Student: The target is a PIN like domain-containing protein from Companilactobacillus: MITTGKTAVLDTSVFFERFLTYRVVFNEYFKTMELIERGETLKHETYSRLADNFLLNVKKYNLFCQSFIKKYKLTNTKIEEKLDNYFSELISSLKCIDENTNQLNKSQMRLAQQRIQSTENEFVNSMKLKFN

The starting design is an 80-residue minibinder: MKTAEEQLEEILKKKNYLTFAFDLRIFLKSVSDEEFSKVSPETLKKVEERIREAIKNGNRGTSELAEEMLKMLKEKIKRV

Predicted complex (target, then binder):
Amino acid sequence: MITTGKTAVLDTSVFFERFLTYRVVFNEYFKTMELIERGETLKHETYSRLADNFLLNVKKYNLFCQSFIKKYKLTNTKIEEKLDNYFSELISSLKCIDENTNQLNKSQMRLAQQRIQSTENEFVNSMKLKFN
Amino acid sequence: MKTAEEQLEEILKKKNYLTFAFDLRIFLKSVSDEEFSKVSPETLKKVEERIREAIKNGNRGTSELAEEMLKMLKEKIKRV
């Protein structure tokens, strides 16, 4: 039984497990954007709710990541910088939808997904180097 | 239960710019024009100043969200 204070190995394993869960969550939003665009759901009501739910999950995950950063004293490190870049790309990806016109810019969506993937890879690699 | 003024004072206590912008977004989307009209000009000034701090000092995504919040705040002020 783990008492107070988990080992770095256990904490890191939980962190990556949570990271993988949120990766699926965020990818589902982009799949849903495509469904709305193809007319398989109601457009006007769905993009606004999608954006609200997306940002709520970004907030929840950011708070989790920040507690990990604080616990392992990673504030002001390259790891924190890479994590910030990842969250910046997540938030910015919503520019691909226009809640007023209920329209999707597909080229902006694809660029956002590429940027998210790139920053995600940089963050994960930095974590693996630190906690291998 | 909590007035619009009290809600904004709690939001202003959030030191993290992303959390601040996010909680402000929820507030601005949910508050009625009647309740918002009761917020003091002093508190609205503090909120605007904090938004501008987030725009200046946040990373790109946080700055972009804060810019959206500034637009929403100004639109809400015009309505009341």
């Amino acid at each position: 039984m783990i008492t107070t204070g988990k080992t770095a190995v256990l904490d890191t394993s939980v962190f990556f497990e949570r990271f993988l869960t949120y990766r699926v969550v965020f990818n589902e939003y982009f799949k849903t954007m495509e469904l709305i665009e193809r007319g398989e759901t109601l457009k006007h009501e769905t993009y606004s709710r999608l954006a609200d739910n997306f940002l709520l999950n970004v907030k929840k995950y950011n708070l989790f990541c920040q507690s990990f950063i604080k616990k392992y004293k990673l504030t002001n490190t390259k790891i924190e910088e890479k994590l910030d870049n990842y969250f910046s790309e997540l938030i910015s990806s919503l520019k691909c939808i226009d809640e007023n016109t209920n329209q999707l810019n597909k080229s902006q969506m694809r660029l956002a997904q590429q940027r998210i993937q790139s920053t995600e890879n940089e963050f994960v690699n930095s974590m693996k180097l630190k906690f291998n | 239960m909590k007035t619009a003024e009290e809600q904004l004072e709690e939001i202003l206590k959030k030191k993290n710019y992303l959390t601040f912008a996010f909680d402000l977004r929820i507030f601005l989307k949910s508050v009625s024009d009647e309740e918002f009209s009761k917020v003091s000009p002093e508190t609205l000034k503090k909120v605007e100043e904090r938004i501008r701090e987030a725009i200046k000092n946040g990373n790109r995504g946080t700055s972009e969200l804060a810019e959206e919040m500034l637009k929403m705040l100004k639109e809400k002020i015009k309505r009341v």

Where do they meet?

Tutor: On a helical face of the target. Binder helix 2 lies against target D52, L55, K59 and I91, while helix 5 and the loop before it reach target S88, E89, S92 and K95. All structures and binding effects here are predictions, so experiments might show something different. Each mutant is compared with the template, meaning the best design so far.

Student: Binder D23 forms a salt bridge with target K59. Would I regret ordering D23->S?

Tutor: Probably; predicted binding gets worse. The mutant has no reliable placement on the target. Serine lacks the negative charge, and this template seems to depend on the bridge.

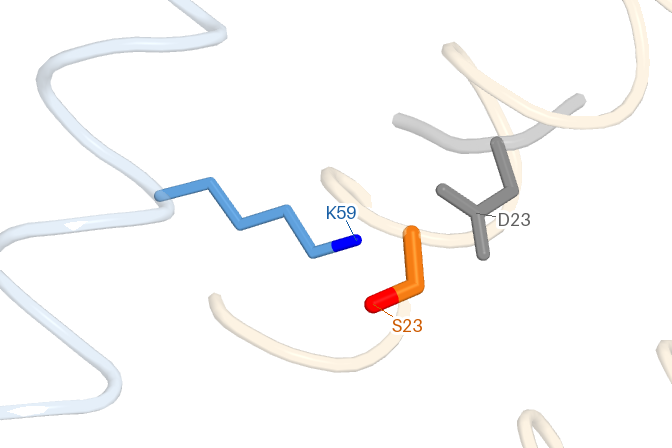
Binder D23->S near target K59, with the old side chain gray, the new one orange and the target blue. In every panel, a dashed line is a polar contact in that particular model; the text goes by what most predictions agree on, which may be fewer bonds.

Student: Binder N59, in the loop, hydrogen-bonds to target S88. Does N59->K loosen the hold?

Tutor: No, the predicted hold is about the same, so the template stays. Lysine rests against target D84 and N85 and hydrogen-bonds to the latter, apparently an even trade.

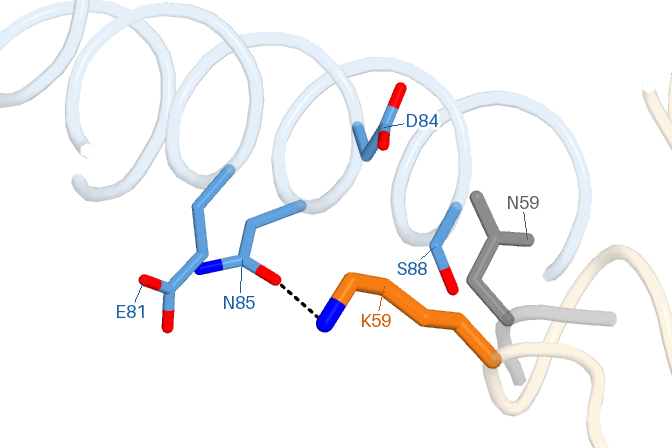
Binder N59->K with target E81, D84, N85 and S88.

Student: Binder R25, in helix 2, bridges to target D52 and leans on L55. Does R25->M make the binder stick better?

Tutor: No, it is predicted to bind worse. Its position becomes uncertain. Methionine could still offer a nonpolar surface to target L55, so the missing charge is the likelier cause.

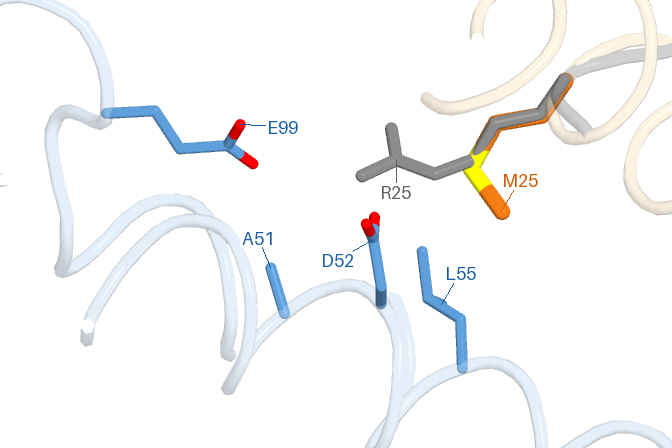
Binder R25->M laid onto the template's pose, with target A51, D52, L55 and E99.

Student: Binder G61, in helix 5, just grazes target S88, I91 and S92. How does G61->I alter the interaction?

Tutor: The modelled interaction is diminished. No dependable complex emerges, but I suspect a branched side chain needs more room than the helices leave.

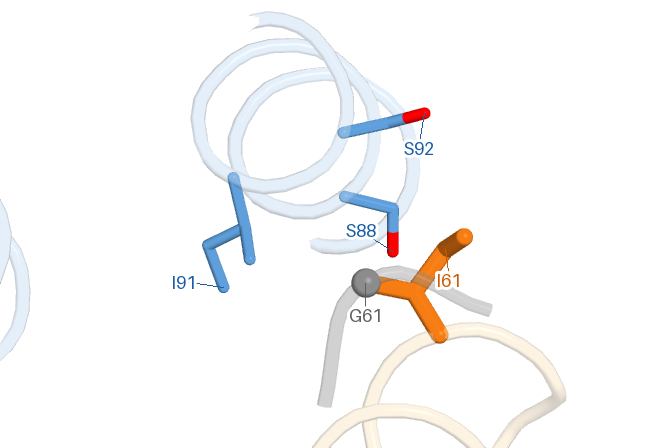
Binder G61->I with target S88, I91 and S92.

Student: Binder I26, in helix 2, has no consistent partner on the target. Is I26->E a substitution I'd regret?

Tutor: Not really; predicted binding is essentially unchanged, and the template keeps I26. Glutamate bridges to target K59, and the binder gains contacts with target N85 and S92. However, binder E64 loses its bridge to target K95, which may cancel the gains.

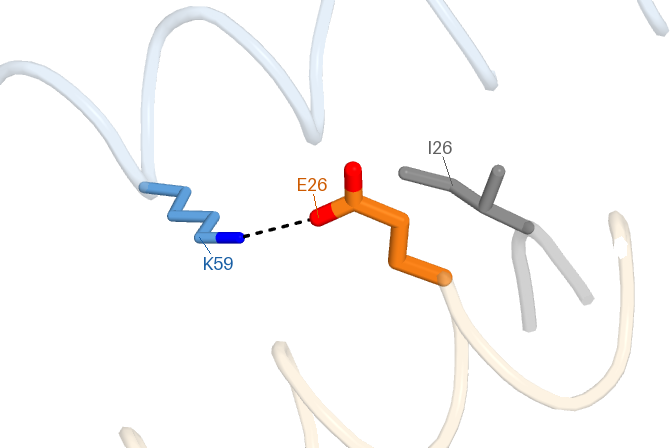
Binder I26->E with target K59.

Student: Binder D23 pairs with target K59. Binder R60, in helix 5, bridges to target E89, hydrogen-bonds to S92 and sits near the similarly charged R115. Do D23->K and R60->P together reduce the hold?

Tutor: Yes, the predicted hold is greatly reduced, with no trustworthy arrangement. The new lysine could repel target K59, while proline removes arginine's polar groups and constrains the backbone. Either or both could be responsible.

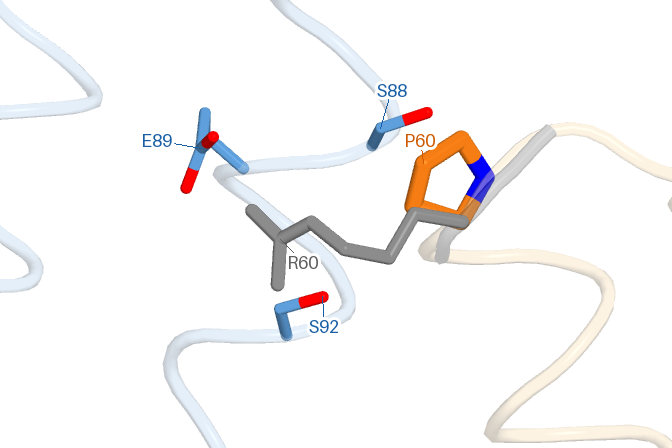
Binder R60->P laid onto the template's pose, with target S88, E89 and S92.

Student: Does D23->Y, replacing that same partner of target K59, help the binder stick?

Tutor: No, computed binding is worse, and the docking is uncertain. Serine, lysine and tyrosine all remove the acid, which suggests that charge matters more than size here in this template.

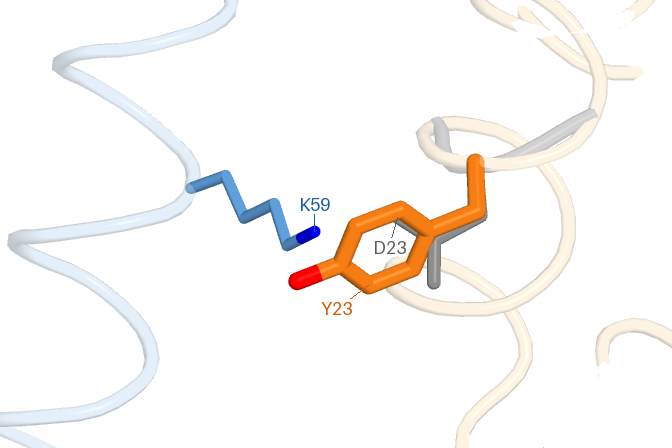
Binder D23->Y laid onto the template's pose, with target K59.

Student: Binder F22, in helix 2, lies against target K59, and binder N59 hydrogen-bonds to target S88. How do F22->L and N59->K together alter the interaction?

Tutor: The predicted interaction is enhanced, and this mutant becomes the template. L22 nestles among target L55, K59 and I91. The binder's new K59 bridges to target E81, touches D84 and hydrogen-bonds to N85. Binder R60 gains a backbone hydrogen bond with target S88, though binder E64 loses its bridge to target K95. Since N59->K alone changes little, leucine's fit probably matters, by itself or together with the lysine.

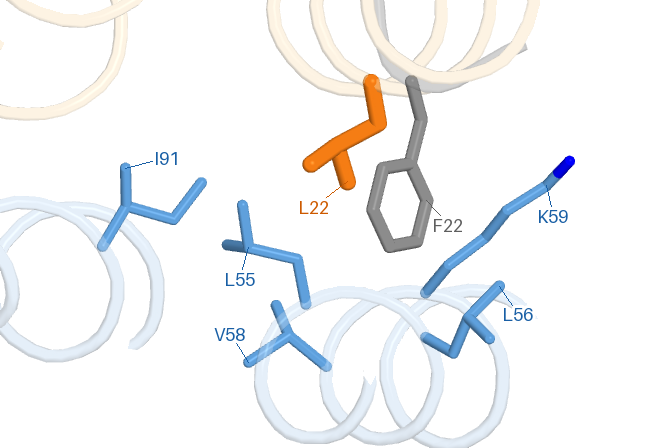
Binder F22->L with target L55, L56, V58, K59 and I91.

Student: Binder K29, in helix 2, hydrogen-bonds to target S48 and bridges to D52. Would I regret K29->V?

Tutor: Probably; predicted binding gets far worse, and the binder cannot be placed with confidence. Valine can make neither polar contact. Taken with R25->M, this suggests target D52 wants both positive partners.

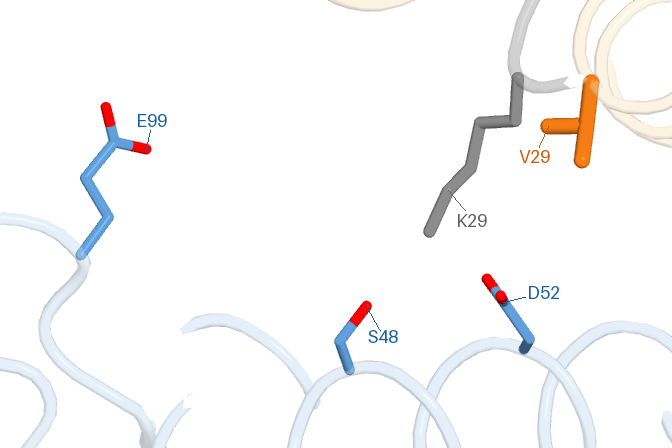
Binder K29->V with target S48, D52 and E99.

Student: Binder L18, in helix 2, packs against target F87 and I91. Does L18->T weaken the hold?

Tutor: No, the modelled hold becomes firmer, and T18 joins the template. Threonine only brushes target N62, D84, F87 and I91. Elsewhere, binder N16 now touches target Q66 and hydrogen-bonds to D84, and binder L22 reaches target V58, although binder K59 loses its bond to target N85. A smaller side chain may let its neighbors settle closer.

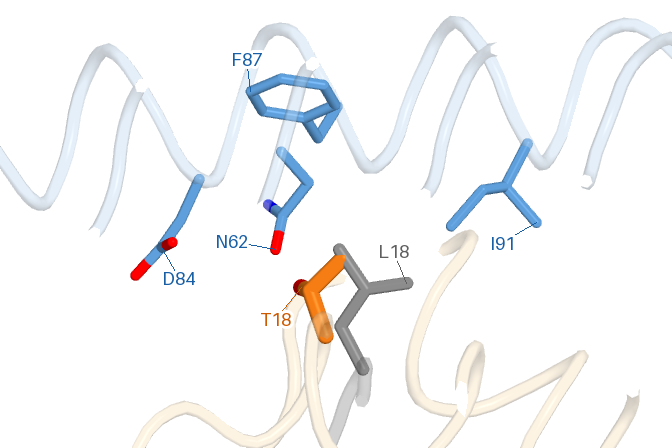
Binder L18->T with target N62, D84, F87 and I91.

Student: Binder G61 now has a backbone hydrogen bond with target S88. Does G61->D make the binder stick better?

Tutor: No, it makes predicted binding much worse, leaving no clear binding geometry. As with isoleucine, the side chain probably intrudes where the backbone approaches the target, and burying a charge could add to the cost.

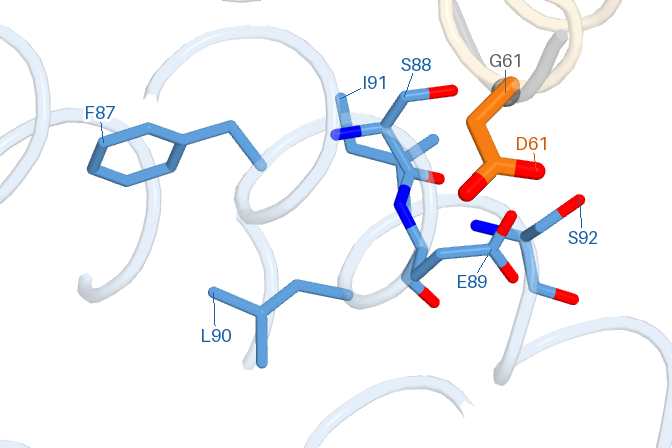
Binder G61->D laid onto the template's pose, with target F87 through S92.

Student: Binder L22 touches target L55, V58, K59, N62 and I91. What does going back, with L22->F, do to the interaction?

Tutor: The computed interaction is sharply diminished. Phenylalanine keeps those neighbors except N62. Binder K59 regains its bond to target N85 but loses its bridge to E81, while binder N16 and T19 lose their respective links to target Q66 and N62. The larger ring seems to disturb the surrounding fit.

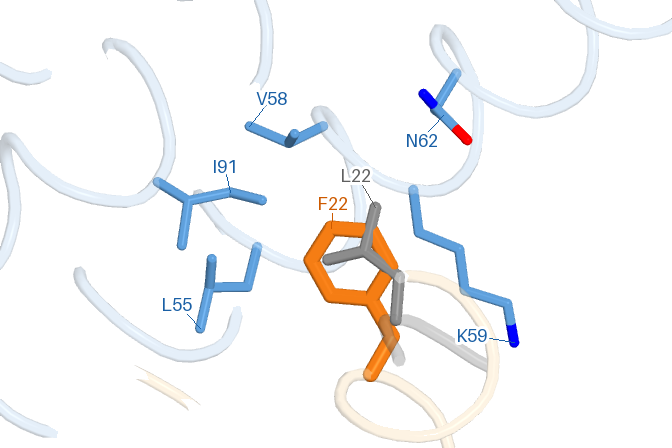
Binder L22->F with target L55, V58, K59, N62 and I91.

Student: In this template, binder E64 on helix 5 hydrogen-bonds to target S92, and both lies against and bridges to K95. Would I regret ordering E64->D?

Tutor: Probably; binding is expected to get worse. Aspartate still touches target K95 but makes neither polar link, though binder G61 gains a backbone bond with target S92. The charge is the same, so shorter reach is the likely problem.

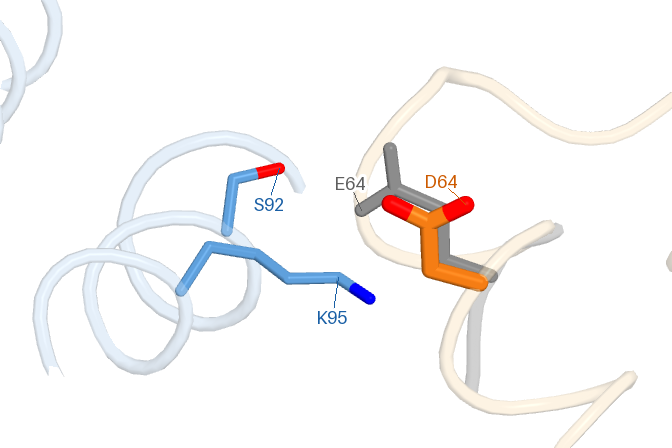
Binder E64->D with target S92 and K95.

Student: Binder T18 skims target N62, D84, F87 and I91. Binder K59 bridges to target E81 and rests on D84 and N85. Do T18->H and K59->G reduce the hold?

Tutor: Yes, the predicted hold is reduced. Histidine hydrogen-bonds to target D84, including its backbone, and presses on F87, S88 and I91, while the new glycine hardly reaches target S88. Binder T19 gains a bond to target Q66, but binder N16 loses its bond to target D84, and binder L22 leaves target V58 and I91. Histidine's bulk and the lost bridge are both plausible causes that this mutant cannot separate.

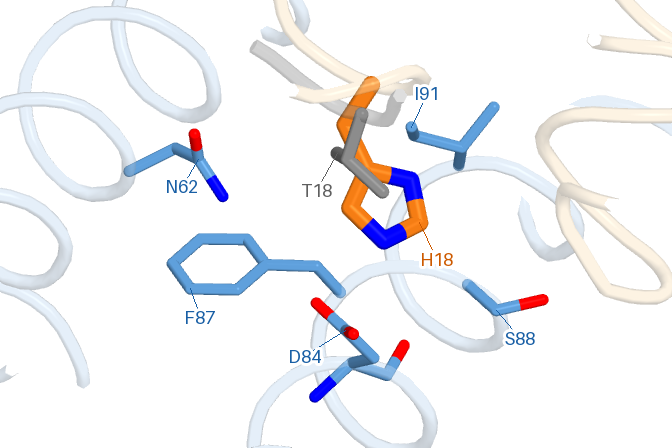
Binder T18->H with target N62, D84, F87, S88 and I91.

Student: At that same lightly touching threonine, does T18->V improve binding?

Tutor: No, predicted binding stays roughly where it was, so T18 remains. Valine meets target N62 and F87, while binder L22 loses target I91. Valine resembles threonine in shape, so compact size seems more important than the hydroxyl.

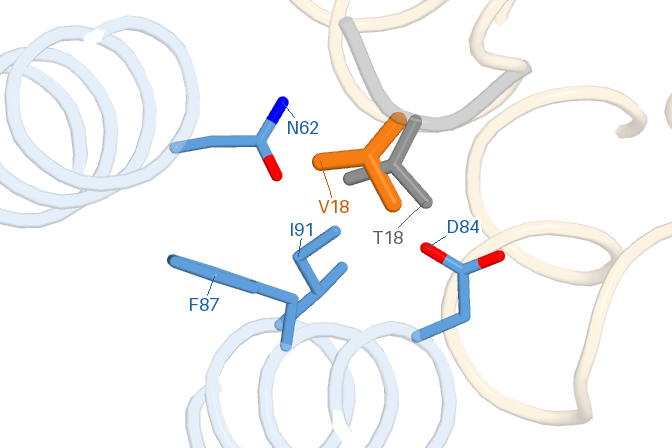
Binder T18->V with target N62, D84, F87 and I91.

Student: Binder T19, in helix 2, hydrogen-bonds to target N62. How does T19->V alter the interaction?

Tutor: It leaves the predicted strength about the same, and the template keeps T19. Valine lies against target L63 instead. Binder N16 loses its bond to target D84 and binder L22 loses target I91, but binder R60 is no longer close to the positive target K95. The changes may balance out.

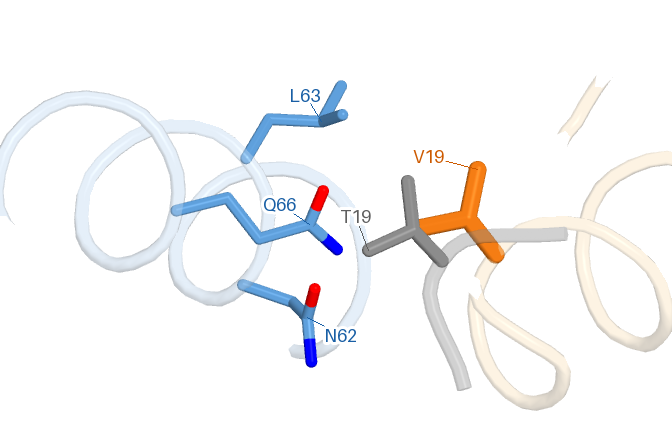
Binder T19->V with target N62, L63 and Q66.

Student: Binder D23 still bridges to target K59. Would I regret D23->S on the current template?

Tutor: No, it improves predicted binding, and S23 enters the template. Serine has only slight contact with target K59, while binder I26 now packs against target L56. The same substitution hurts the starting design. Perhaps the changes at binder positions 18, 22 and 59 make the bridge dispensable, and a smaller residue then allows closer packing.

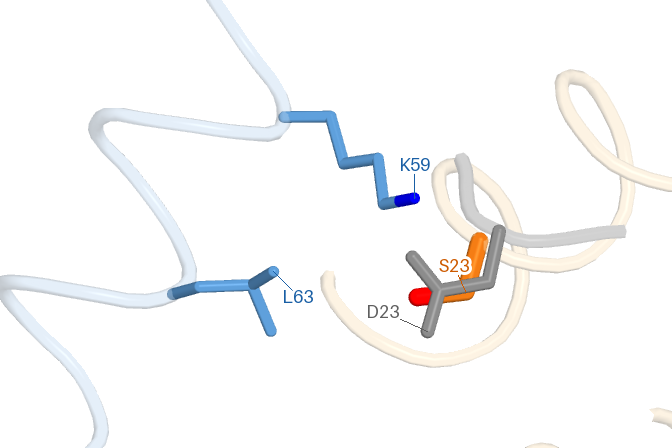
Binder D23->S with target K59 and L63.

Student: Binder L22 now sits against target V58, K59, N62 and I91. With binder S23 beside it, does L22->F loosen the hold?

Tutor: Yes, the modelled hold is much weaker, and this time there is no credible bound arrangement. A smaller neighbor apparently does not make room for the ring.

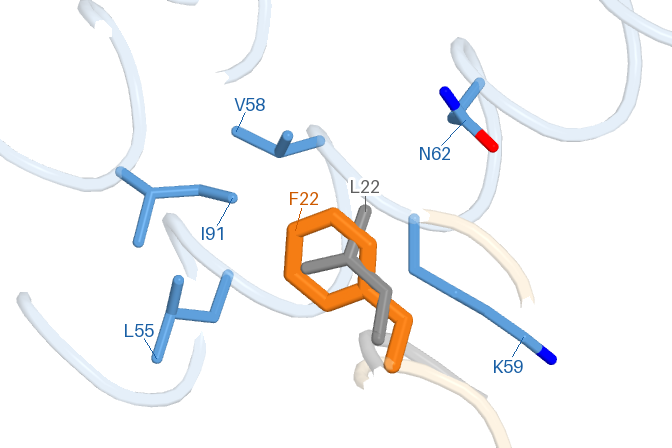
Binder L22->F with target L55, V58, K59, N62 and I91.

Student: Binder G61 has backbone hydrogen bonds with target S88 and S92. Does G61->T make the binder stick better?

Tutor: No, predicted binding is far worse. Threonine presses on target S88, and neighboring binder R60 loses its links to target S88, E89 and S92. A new bridge from binder K29 to target E99 does not compensate. Nonpolar, acidic and polar replacements all do worse than glycine, which points to a lack of space.

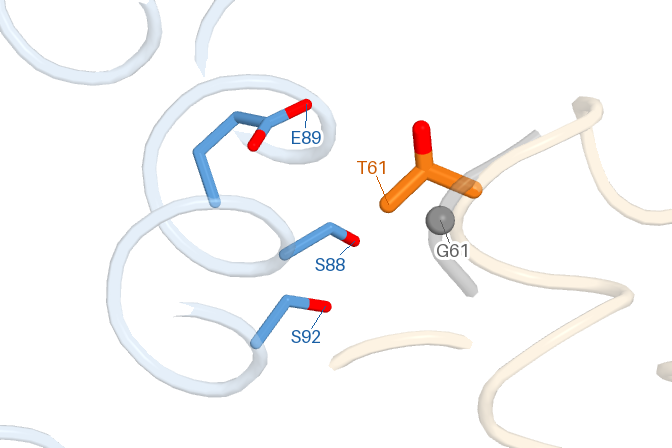
Binder G61->T with target S88, E89 and S92, the template laid onto the mutant's pose.

Student: Which design is best overall?

Tutor: The one carrying L18->T, F22->L, D23->S and N59->K, predicted to bind far better than the start and with a confidently modelled interface: MKTAEEQLEEILKKKNYTTFALSLRIFLKSVSDEEFSKVSPETLKKVEERIREAIKNGKRGTSELAEEMLKMLKEKIKRV

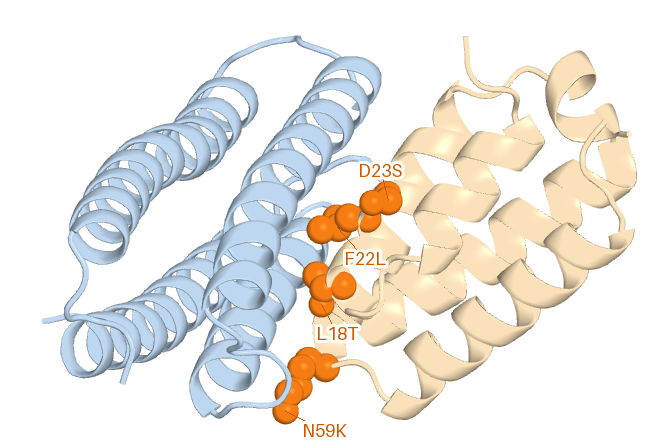
The whole final complex, with the target pale blue, the binder pale orange and side chains that differ from the start as orange spheres.

Student: What does this target want from a binder?

Tutor: On helix 2, the predictions favor leucine at binder position 22, against target V58, K59, N62 and I91, and positive side chains at binder positions 25 and 29, facing target D52. Binder position 18 suits a compact threonine or valine. Position 23 depends on context, preferring aspartate in the starting design and serine once the other substitutions are present. Positions 19 and 26 tolerate the changes tried.

On helix 5, they favor glycine at binder position 61, close to target S88 and S92, and glutamate at binder position 64, long enough to reach target S92 and K95. Binder R60 pairs with target E89, binder K59 with target E81, and binder N16 hydrogen-bonds to target E80 and D84, though their individual contributions are less certain.

The predictions argue against phenylalanine at binder position 22, replacing glycine at 61, shortening the acid at 64, or removing either charge at 25 and 29. They favor a close overall fit, even where that leaves one side chain touching less of the target.